The site on this beta-lactamase from Gemmatimonadota poses a mixed chemical problem: a largely helical patch of leucine, valine and alanine lies beside several aspartates and a glutamine. A binder has to cover the nonpolar surface while accommodating its polar neighbours. All structures and binding effects here are model predictions, and experiments might show something different.

Target sequence: MTRRAAALALALALASGPSRGQAPAARPAALSAVAFTRADTSRLHRTLDSIADAHHGVTGYAIHNLDTGERLSRRGDETFPTASLVKVPVMVTVYDLVAKGQLRLDDPLTLLEIDKVGGSGVLHLLHNGLGLTVRDATALMIAVSDNTATNLLLDRILIRRVWAKMEALGLPHTKVHHKVSTWASSVAPDSTRKYGLGVTTPTEMATLFGLIANGRAVSPAADSAMLALLDANQDGDRMQRYVTGVRNPHKTGSVDASRTECTIYFLQSRVVACALTRENADQLWTVDQEAHLTLGAIGRAVVAAWPRAVAPAVSPR

Starting minibinder, 64 residues: MKFSPLVAAAMVLAEIYKAKKENPGMSKKELEKQKQFLKKKYEKRYPGSPEIKKGLELAMKLID

Predicted starting complex, target first:
């Protein structure tokens, strides 16, 4: 029992506020005169493949400009370990159950010692008996990749409901297998031995991020809230490493031999980029380990391929 | 997006914990520099948020 846990619990009792509506949706361009600039996608493809070839591991990617329709991929239909990237499918399922009336964001959760797991996050450091909500746990799962929050949510929503939601979205290779660090909880032992916590393809994760960006994963309101959580993820050492001045909601994943990330770059157009690695030779947990640099180079090349948003040319007087 | 003070404090704590794990020899002066950097980062990212302000205050008290 720590004084830090008691202090944090007390402060939380004093905080509340109504949730505001959606973040700004993607601009409705159906009647707009604005044409979205297309990239030199053959050059981008060669650049991305050169980056992937130099990496000491297996790299897959899927890039989708949601506004021009341009797509590029490498190993796009191959399966990769997700590591914590699978927390995005978990979040989508939380919001789906809320939209169906089977869960409420304000439903209470209680932090108990049996729920605590190590790795990323901070809940495992807090006092047993701490009350939090499904909303808080979902925010922690996405913003700081909190493993304890993830397991609290998985106990509430069940792994097979994540499978069902991904299948309903046309994403049959995107699955979470078990609660974090609890392999005995696996509902798919063979896939767990091969992929660990979860599995996806670059194309399926890019599709999921595109659905969220377009308000079609659950609903426009839910998907706007999910984008806002992805905006709060502050892991900037990979696809954001060389990018400044661009809104980029994203989620990362890490295990010894895999680094994963999906992001949406809000340029003049909206560009989804997913990059997943496996069988990495560099397994260090340093900021500049090779896969982080590989993902950073991919992100830089993607952002360079399309124009940035420009400030309005005219202001009213 | 509004975060509760719990979530805000947890976000700041998680960043400091990550920095400590990546730099185990971090001095008290370096830790204080990291704290000020994170305060500025979150105040810029979430301007005027009383929840973020409370979360920052709680996180700074818990880190030493």
């Amino acid at each position: 029992m720590t004084r830090r846990a008691a202090a944090l619990a007390l402060a939380l009792a004093l905080a509340s506020g109504p949730s505001r509506g959606q973040a700004p949706a993607a601009r409705p361009a159906a009647l707009s005169a604005v044409a979205f600039t297309r990239a030199d996608t053959s050059r981008l493809h060669r650049t991305l493949d050169s980056i992937a070839d130099a990496h000491h591991g297996v790299t897959g990617y899927a890039i989708h400009n949601l506004d021009t329709g341009e797509r590029l991929s490498r190993r796009g239909d191959e399966t990769f370990p997700t590591a914590s990237l699978v927390k995005v499918p978990v979040m989508v399922t939380v919001y789906d159950l809320v939209a169906k009336g089977q869960l409420r964001l304000d439903d209470p959760l209680t932090l108990l010692e049996i729920d605590k797991v190590g790795g990323s996050g901070v809940l495992h450091l807090l006092h047993n008996g701490l009350g939090l909500t499904v909303r808080d746990a979902t925010a922690l799962m996405i913003a700081v990749s909190d493993n304890t929050a993830t397991n609290l949510l998985l106990d509430r929503i069940l792994i097979r409901r994540v499978w069902a939601k991904m299948e309903a979205l046309g994403l049959p290779h995107t699955k979470v297998h078990h609660k974090v660090s609890t392999w005995a909880s696996s509902v798919a032992p063979d896939s767990t031995r091969k992929y660990g916590l979860g599995v996806t393809t670059p194309t399926e994760m890019a599709t999921l991020f595109g659905l969220i960006a377009n308000g079609r994963a659950v609903s426009p309101a839910a998907d706007s809230a999910m984008l806002a959580l992805l905006d709060a993820n502050q892991d900037g050492d990979r696809m954001q490493r060389y990018v400044t001045g661009v809104r980029n909601p994203h989620k990362t994943g890490s295990v010894d031999a895999s680094r994963t990330e999906c992001t949406i770059y809000f340029l003049q157009s909206r560009v989804v980029a997913c990059a997943l690695t496996r069988e990495n030779a560099d397994q260090l947990w340093t900021v500049d380990q090779e896969a982080h640099l590989t993902l950073g180079a991919i992100g830089r090349a993607v952002v360079a391929a399309w124009p940035r948003a420009v400030a309005p040319a005219v202001s009213p007087r | 997006m509004k975060f509760s003070p719990l979530v805000a404090a947890a976000m700041v704590l998680a960043e400091i914990y990550k920095a400590k794990k990546e730099n185990p020899g971090m001095s008290k002066k370096e830790l204080e520099k990291q704290k000020q950097f994170l305060k500025k980062k979150y105040e810029k990212r979430y301007p005027g948020s009383p929840e973020i302000k409370k979360g920052l205050e709680l996180a700074m008290k818990l880190i030493d």

Target residues are always labelled as such; all others belong to the binder. Helix 1 supplies most of the starting interface, helped by the N-terminal loop and R45 in helix 2. Each variant is made from the parent sequence, meaning the best design so far.

## Variant 1

Predicted affinity class for K2R, L6Q, K54Y and D64P: severely compromised. The model cannot place this binder reliably. Of the four original residues, only L6 in helix 1 reaches the target, grazing its L126, L132 and D136. Glutamine may suit that leucine-rich spot poorly, though the other changes could contribute.

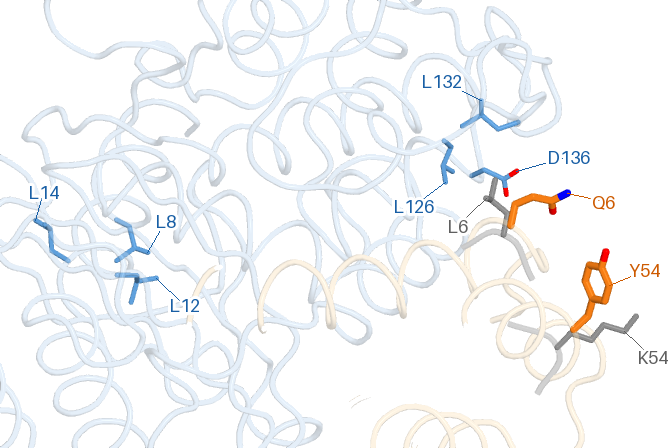
L6Q and K54Y, with old side chains gray, new ones orange, and target residues including L126, L132 and D136 blue. In every panel, a dashed line is a polar contact in that particular model; the text goes by what most predictions agree on, which may be fewer bonds.

## Variant 2

Variant Y17L/E22Q is annotated as affinity-enhancing in the prediction. In helix 1, Y17 rests against target L125, whereas leucine only brushes target V122 and L125. Q22 keeps the contact with target V287 and removes a negative charge near target D237. Relief of repulsion is a plausible cause, although neither change is tested alone. Both enter the parent sequence.

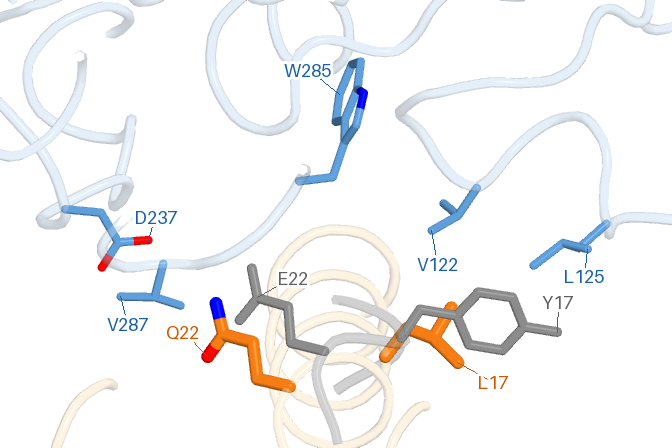
Y17L and E22Q with target V122, L125, D237 and V287.

## Variant 3

A14H in the binder: predicted to be on par with the parent sequence. Alanine and histidine both lie against target V144 from helix 1, so the ring appears to fit without adding a contact. The parent sequence stands.

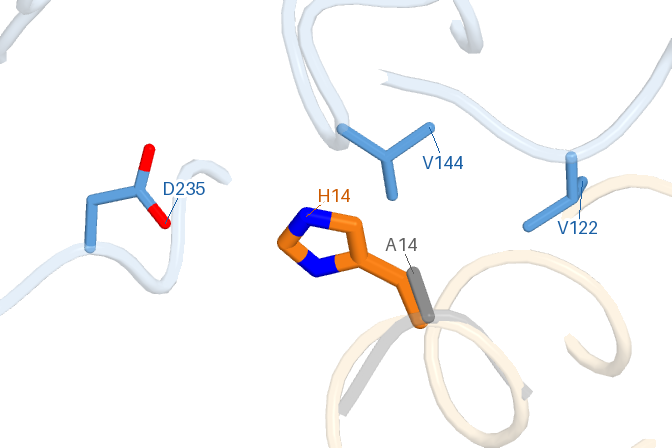
A14H with target V122, V144 and D235.

## Variant 4

Computed affinity class for Y46F: compromised. The loop tyrosine lightly touches target A232, while phenylalanine makes no lasting contact. The hydroxyl seems to matter, though so faint a contact hardly explains why.

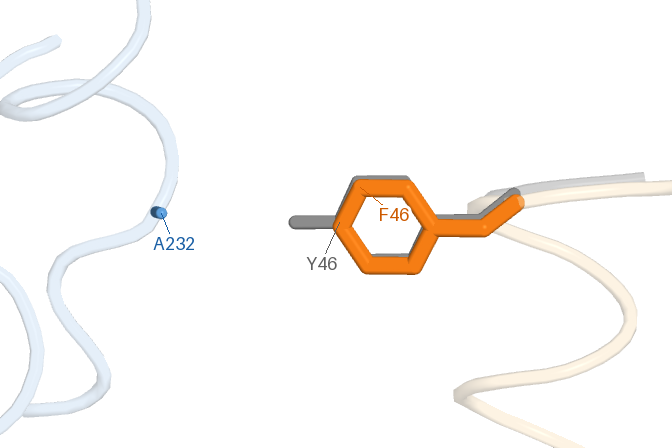
Y46F with target A232.

## Variant 5

Variant L13E/E15N is modelled as strongly affinity-lowering. Both positions lie in helix 1. E13 still meets target V122, and N15 replaces packing against target Q234 with a hydrogen bond. A10 and M11 also gain contacts. The cost of stripping water from a carboxylate beside valine may outweigh these additions.

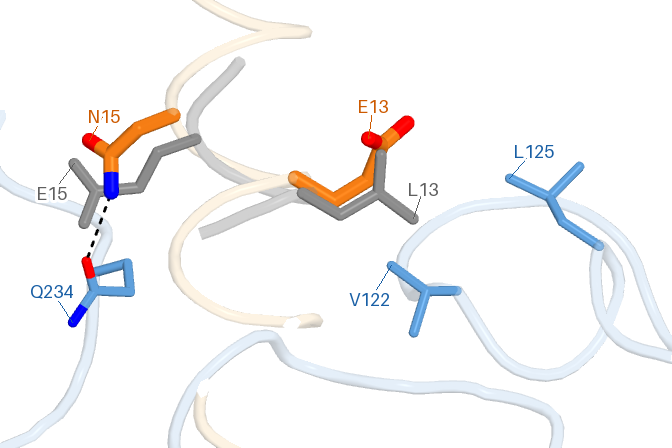
L13E and E15N with target V122, L125 and Q234.

## Variant 6

M11Y, K18R, Q22I and K41N in the binder: expected to bind far more poorly than the parent sequence. Y11 adds hydrogen bonds with target A232 and Q234, R18 retains the salt bridges to target D235 and D237, and I22 stays on target V287. However, the binder shifts: V7 leaves target A139, and R45 loses its hydrogen bond to the target D231 backbone. In helix 2, N41 also lacks the lysine's bond to target Q234. The new contacts may come at the expense of overall fit.

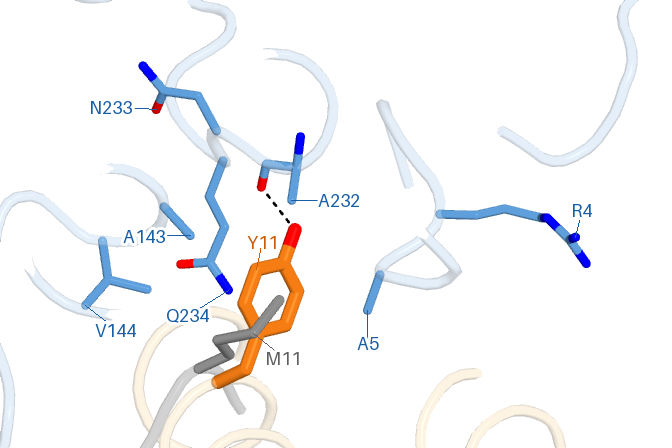
M11Y with target A143, V144, A232 and Q234.

## Variant 7

Predicted affinity class for F3I, V7K, L13F and L17Y: severely compromised. No dependable binding arrangement emerges. In the parent sequence, loop residue F3 covers target A139, L229 and A232, while V7 sits against target D136, A139 and L140. Losing the ring or burying a lysine could disrupt this patch, and the larger residues at 13 and 17 could crowd target V122.

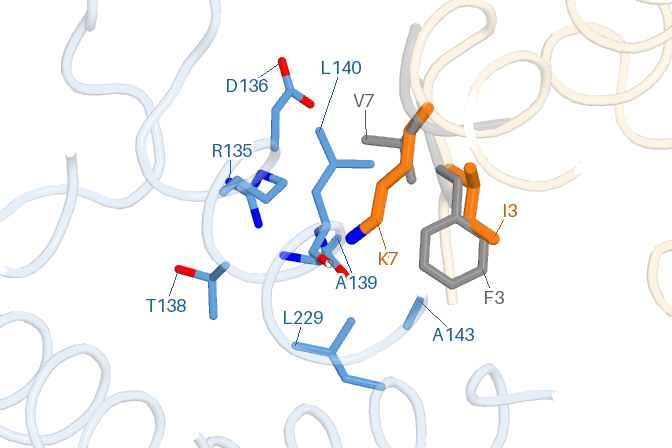
V7K and F3I, laid onto the parent sequence's pose, with target D136, A139, L140 and L229.

## Variant 8

Variant F3Y/A10S/M11F/A14K is annotated by the model as strongly affinity-lowering. K14 gains a salt bridge to target D235, S10 settles against target V122 and V144, and F11 keeps the methionine's partners. Meanwhile, Y3 only skims the patch that F3 covers, and E15 leaves target Q234. Looser packing at position 3 may contribute, and the extra salt bridge does not rescue the combination.

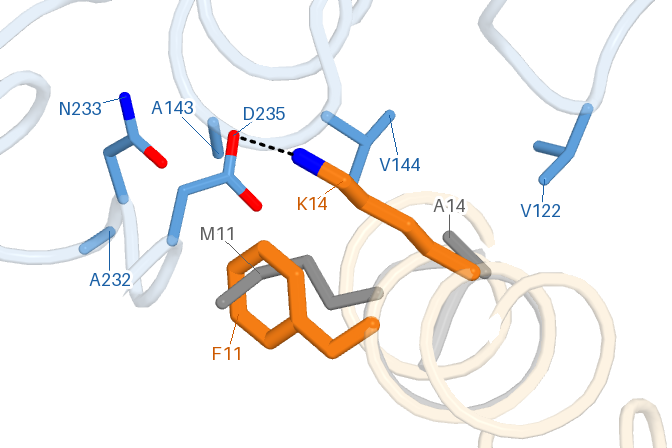
M11F and A14K with target A143, V144 and D235.

## Variant 9

M11L with R45Y: likely a poorer binder than the parent sequence, by prediction. Branched L11 makes only glancing contact with target L140, A143 and V144. Y45 loses the arginine's bond to the target D231 backbone, and K18 loses its bridge to target D237. Either change could be responsible.

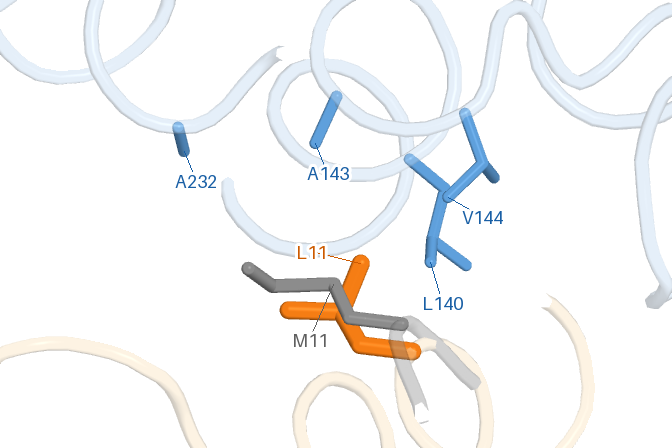
M11L with target L140, A143, V144 and A232.

## Variant 10

Modelled affinity class for K29E: essentially unaltered. This helix 2 position has no persistent target contact with either charge, which probably explains the tolerance. The change is not kept.

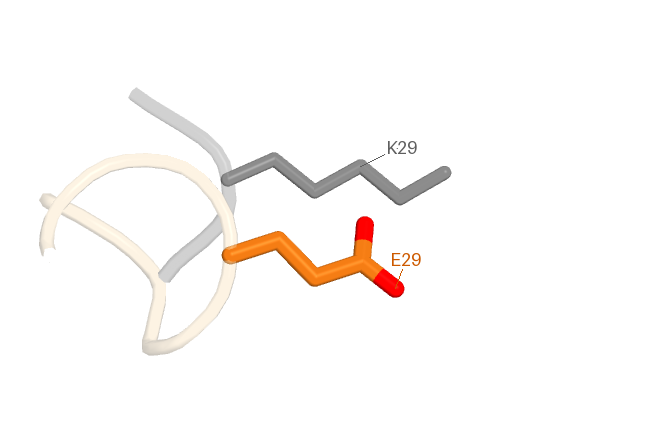
K29E, with no target residue close enough to draw.

## Variant 11

Variant M1S/A10L/K18E/K41E is predicted to be affinity-lowering. L10 packs against target V122, L126 and L140, but the binder shifts and M11 leaves target V144. S1 keeps target A228 while losing target A225 and L229. E18 forfeits the salt bridges, and E41 the bond to target Q234. Reversing these charges probably suits the acidic edge poorly.

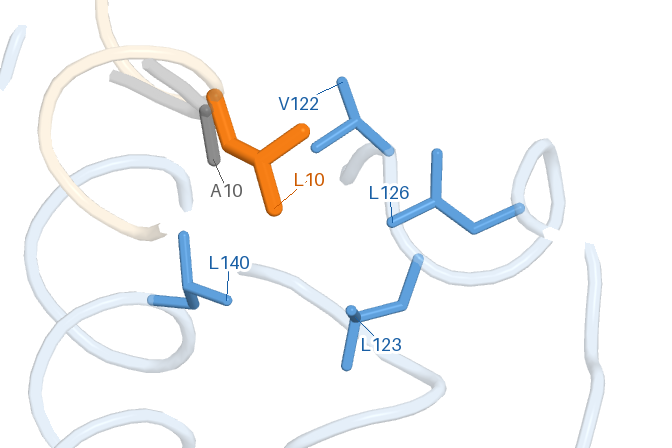
A10L with target V122, L126 and L140, the old binder laid onto the new pose.

## Variant 12

A14H, E15M, I52M and K54E in the binder: expected to bind better than the parent sequence. H14 now hydrogen-bonds to target D235 while touching target V144. M15 stays against target Q234, joined by Y42 and by M11, which leaves target A143 and V144. Positions 52 and 54 in helix 3 make no stable target contact. Since A14H alone makes little difference, the gain appears to need its companions, perhaps the removal of the E15 charge near the acidic loop. All four enter the parent sequence.

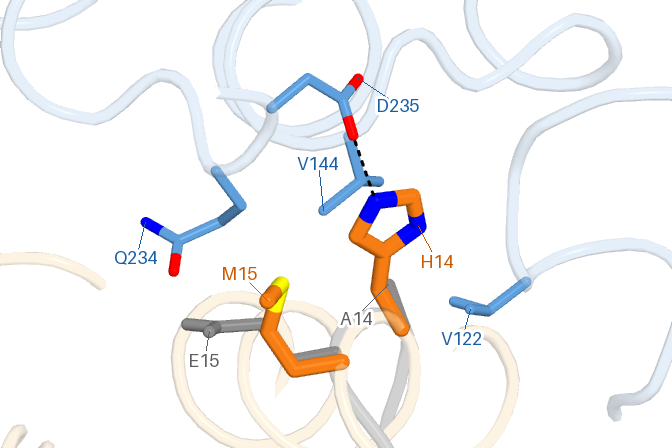
A14H and E15M with target V144, Q234 and D235.

## Variant 13

Computed affinity class for H14D: compromised. Aspartate still touches target V144 but loses the hydrogen bond to target D235. The K18 bridge to target D237 and Y42 packing against target Q234 also disappear. Repulsion between neighbouring carboxylates is a reasonable explanation.

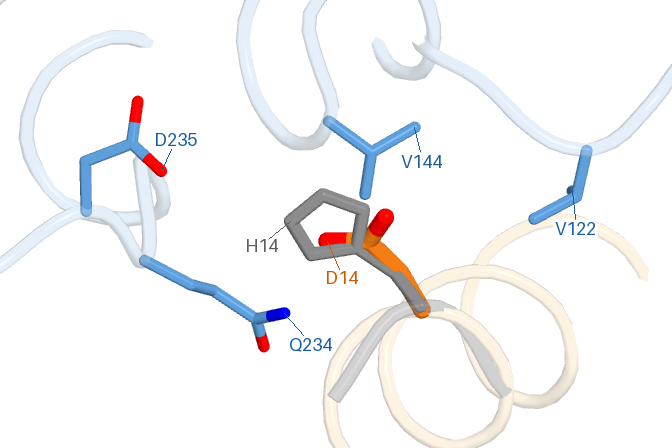
H14D with target V144, Q234 and D235.

## Variant 14

Variant M60F is modelled as affinity-enhancing. Neither side chain at this helix 3 position steadily touches the target, so contacts do not explain the gain. Better packing within the binder is one possibility. F60 joins the parent sequence.

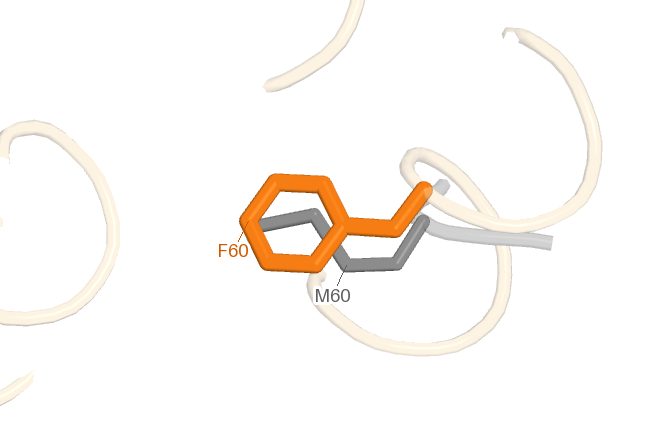
M60F, with no target residue near enough to show.

## Variant 15

V7E, A10F, M11I and R45K in the binder: predicted to bind far more poorly than the parent sequence. The model finds no convincing placement. In the parent arrangement, E7 would put a negative charge beside target D136, and F10 might crowd target V122 and L140. The other changes could disturb contacts with target Q234 and D231.

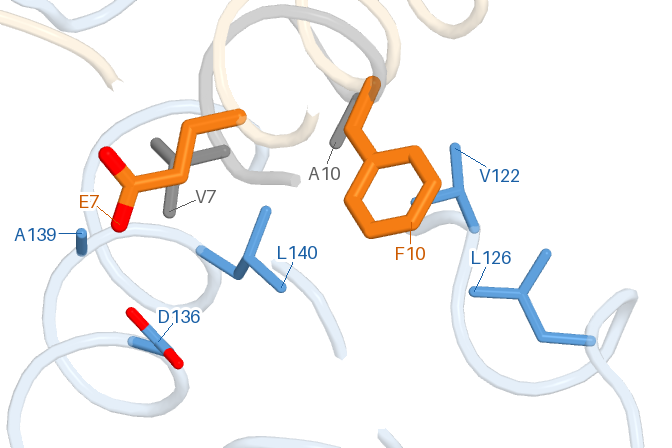
V7E and A10F with target V122, D136, A139 and L140.

## Variant 16

Predicted affinity class for M11F with Y46V: severely compromised. F11 adds contact with target V144, but V46 loses the tyrosine's light touch on target A232 and Q234. K18 loses its bridge to target D237, Y42 its packing against target Q234, and R45 its bond to target D231. As Y46F also suggests, Y46 may help organize this polar edge, though F11 could share the blame.

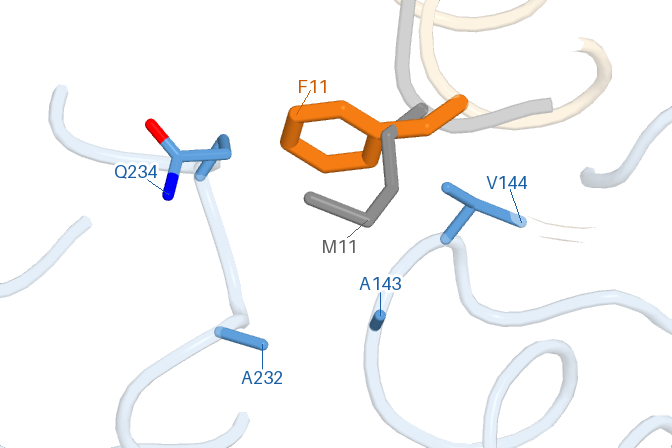
M11F with target A143, V144, A232 and Q234.

## Variant 17

Variant A10R/Y42G is computed to be strongly affinity-lowering. Its position on the target is uncertain. Arginine would bring bulk and charge where A10 grazes target V122, L140 and V144. Glycine removes the side chain that packs against and hydrogen-bonds to target Q234, and may also loosen helix 2.

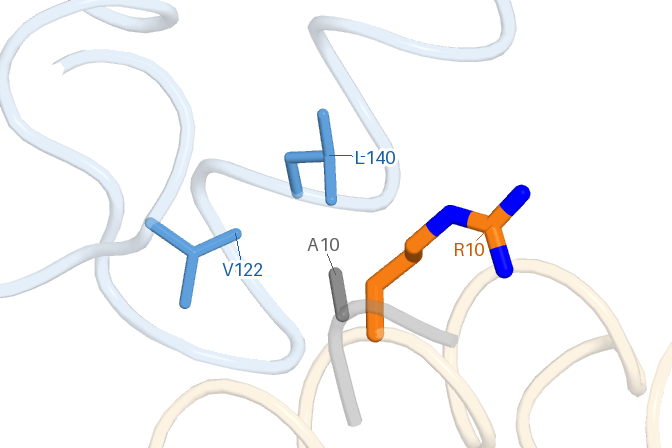
A10R, laid onto the parent sequence's pose, with target V122 and L140.

## What the target wants

The best design is variant 14, carrying A14H, E15M, Y17L, E22Q, I52M, K54E and M60F. It is predicted to bind far better than the start, with a confidently modelled interface.

Final sequence: MKFSPLVAAAMVLHMILKAKKQNPGMSKKELEKQKQFLKKKYEKRYPGSPEMKEGLELAFKLID

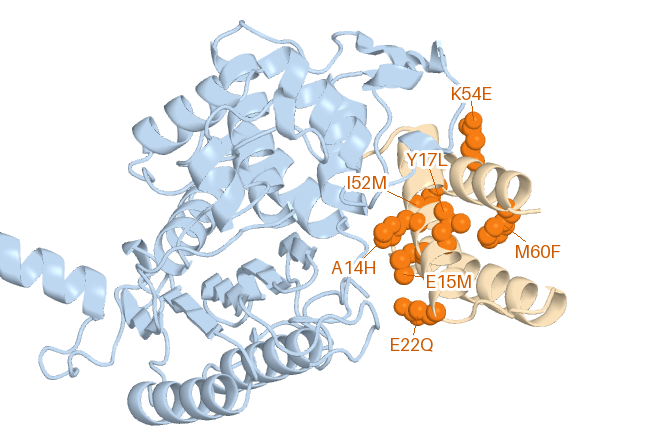
The final complex, with the target pale blue, the binder pale orange, and side chains that differ from the start as orange spheres.

Over the hydrophobic patch, the predictions favor nonpolar side chains: M1 on target A228 and L229, F3 on target A139 and A232, L6 on target L130, V7 on target A139 and L140, and L13 on target V122, with a small alanine at 10. Alongside them, S4 hydrogen-bonds to target D136.

At the acidic edge, they favor hydrogen-bond donors and well-placed positive charge: H14 to target D235, K18 to target D235 and D237, and R45 to the target D231 backbone. M11, M15 and Y42 surround target Q234, and neutral Q22 meets target V287. Y46 and F60 are favored despite little or no direct contact.

The predictions argue most directly against an acid at 14 and against removing the Y46 hydroxyl. Evidence from combined changes also discourages charge at 7 or 13, an acid at 18 or 22, larger residues at 10, and rings or branches in place of the flexible M11, even when the replacement adds contacts.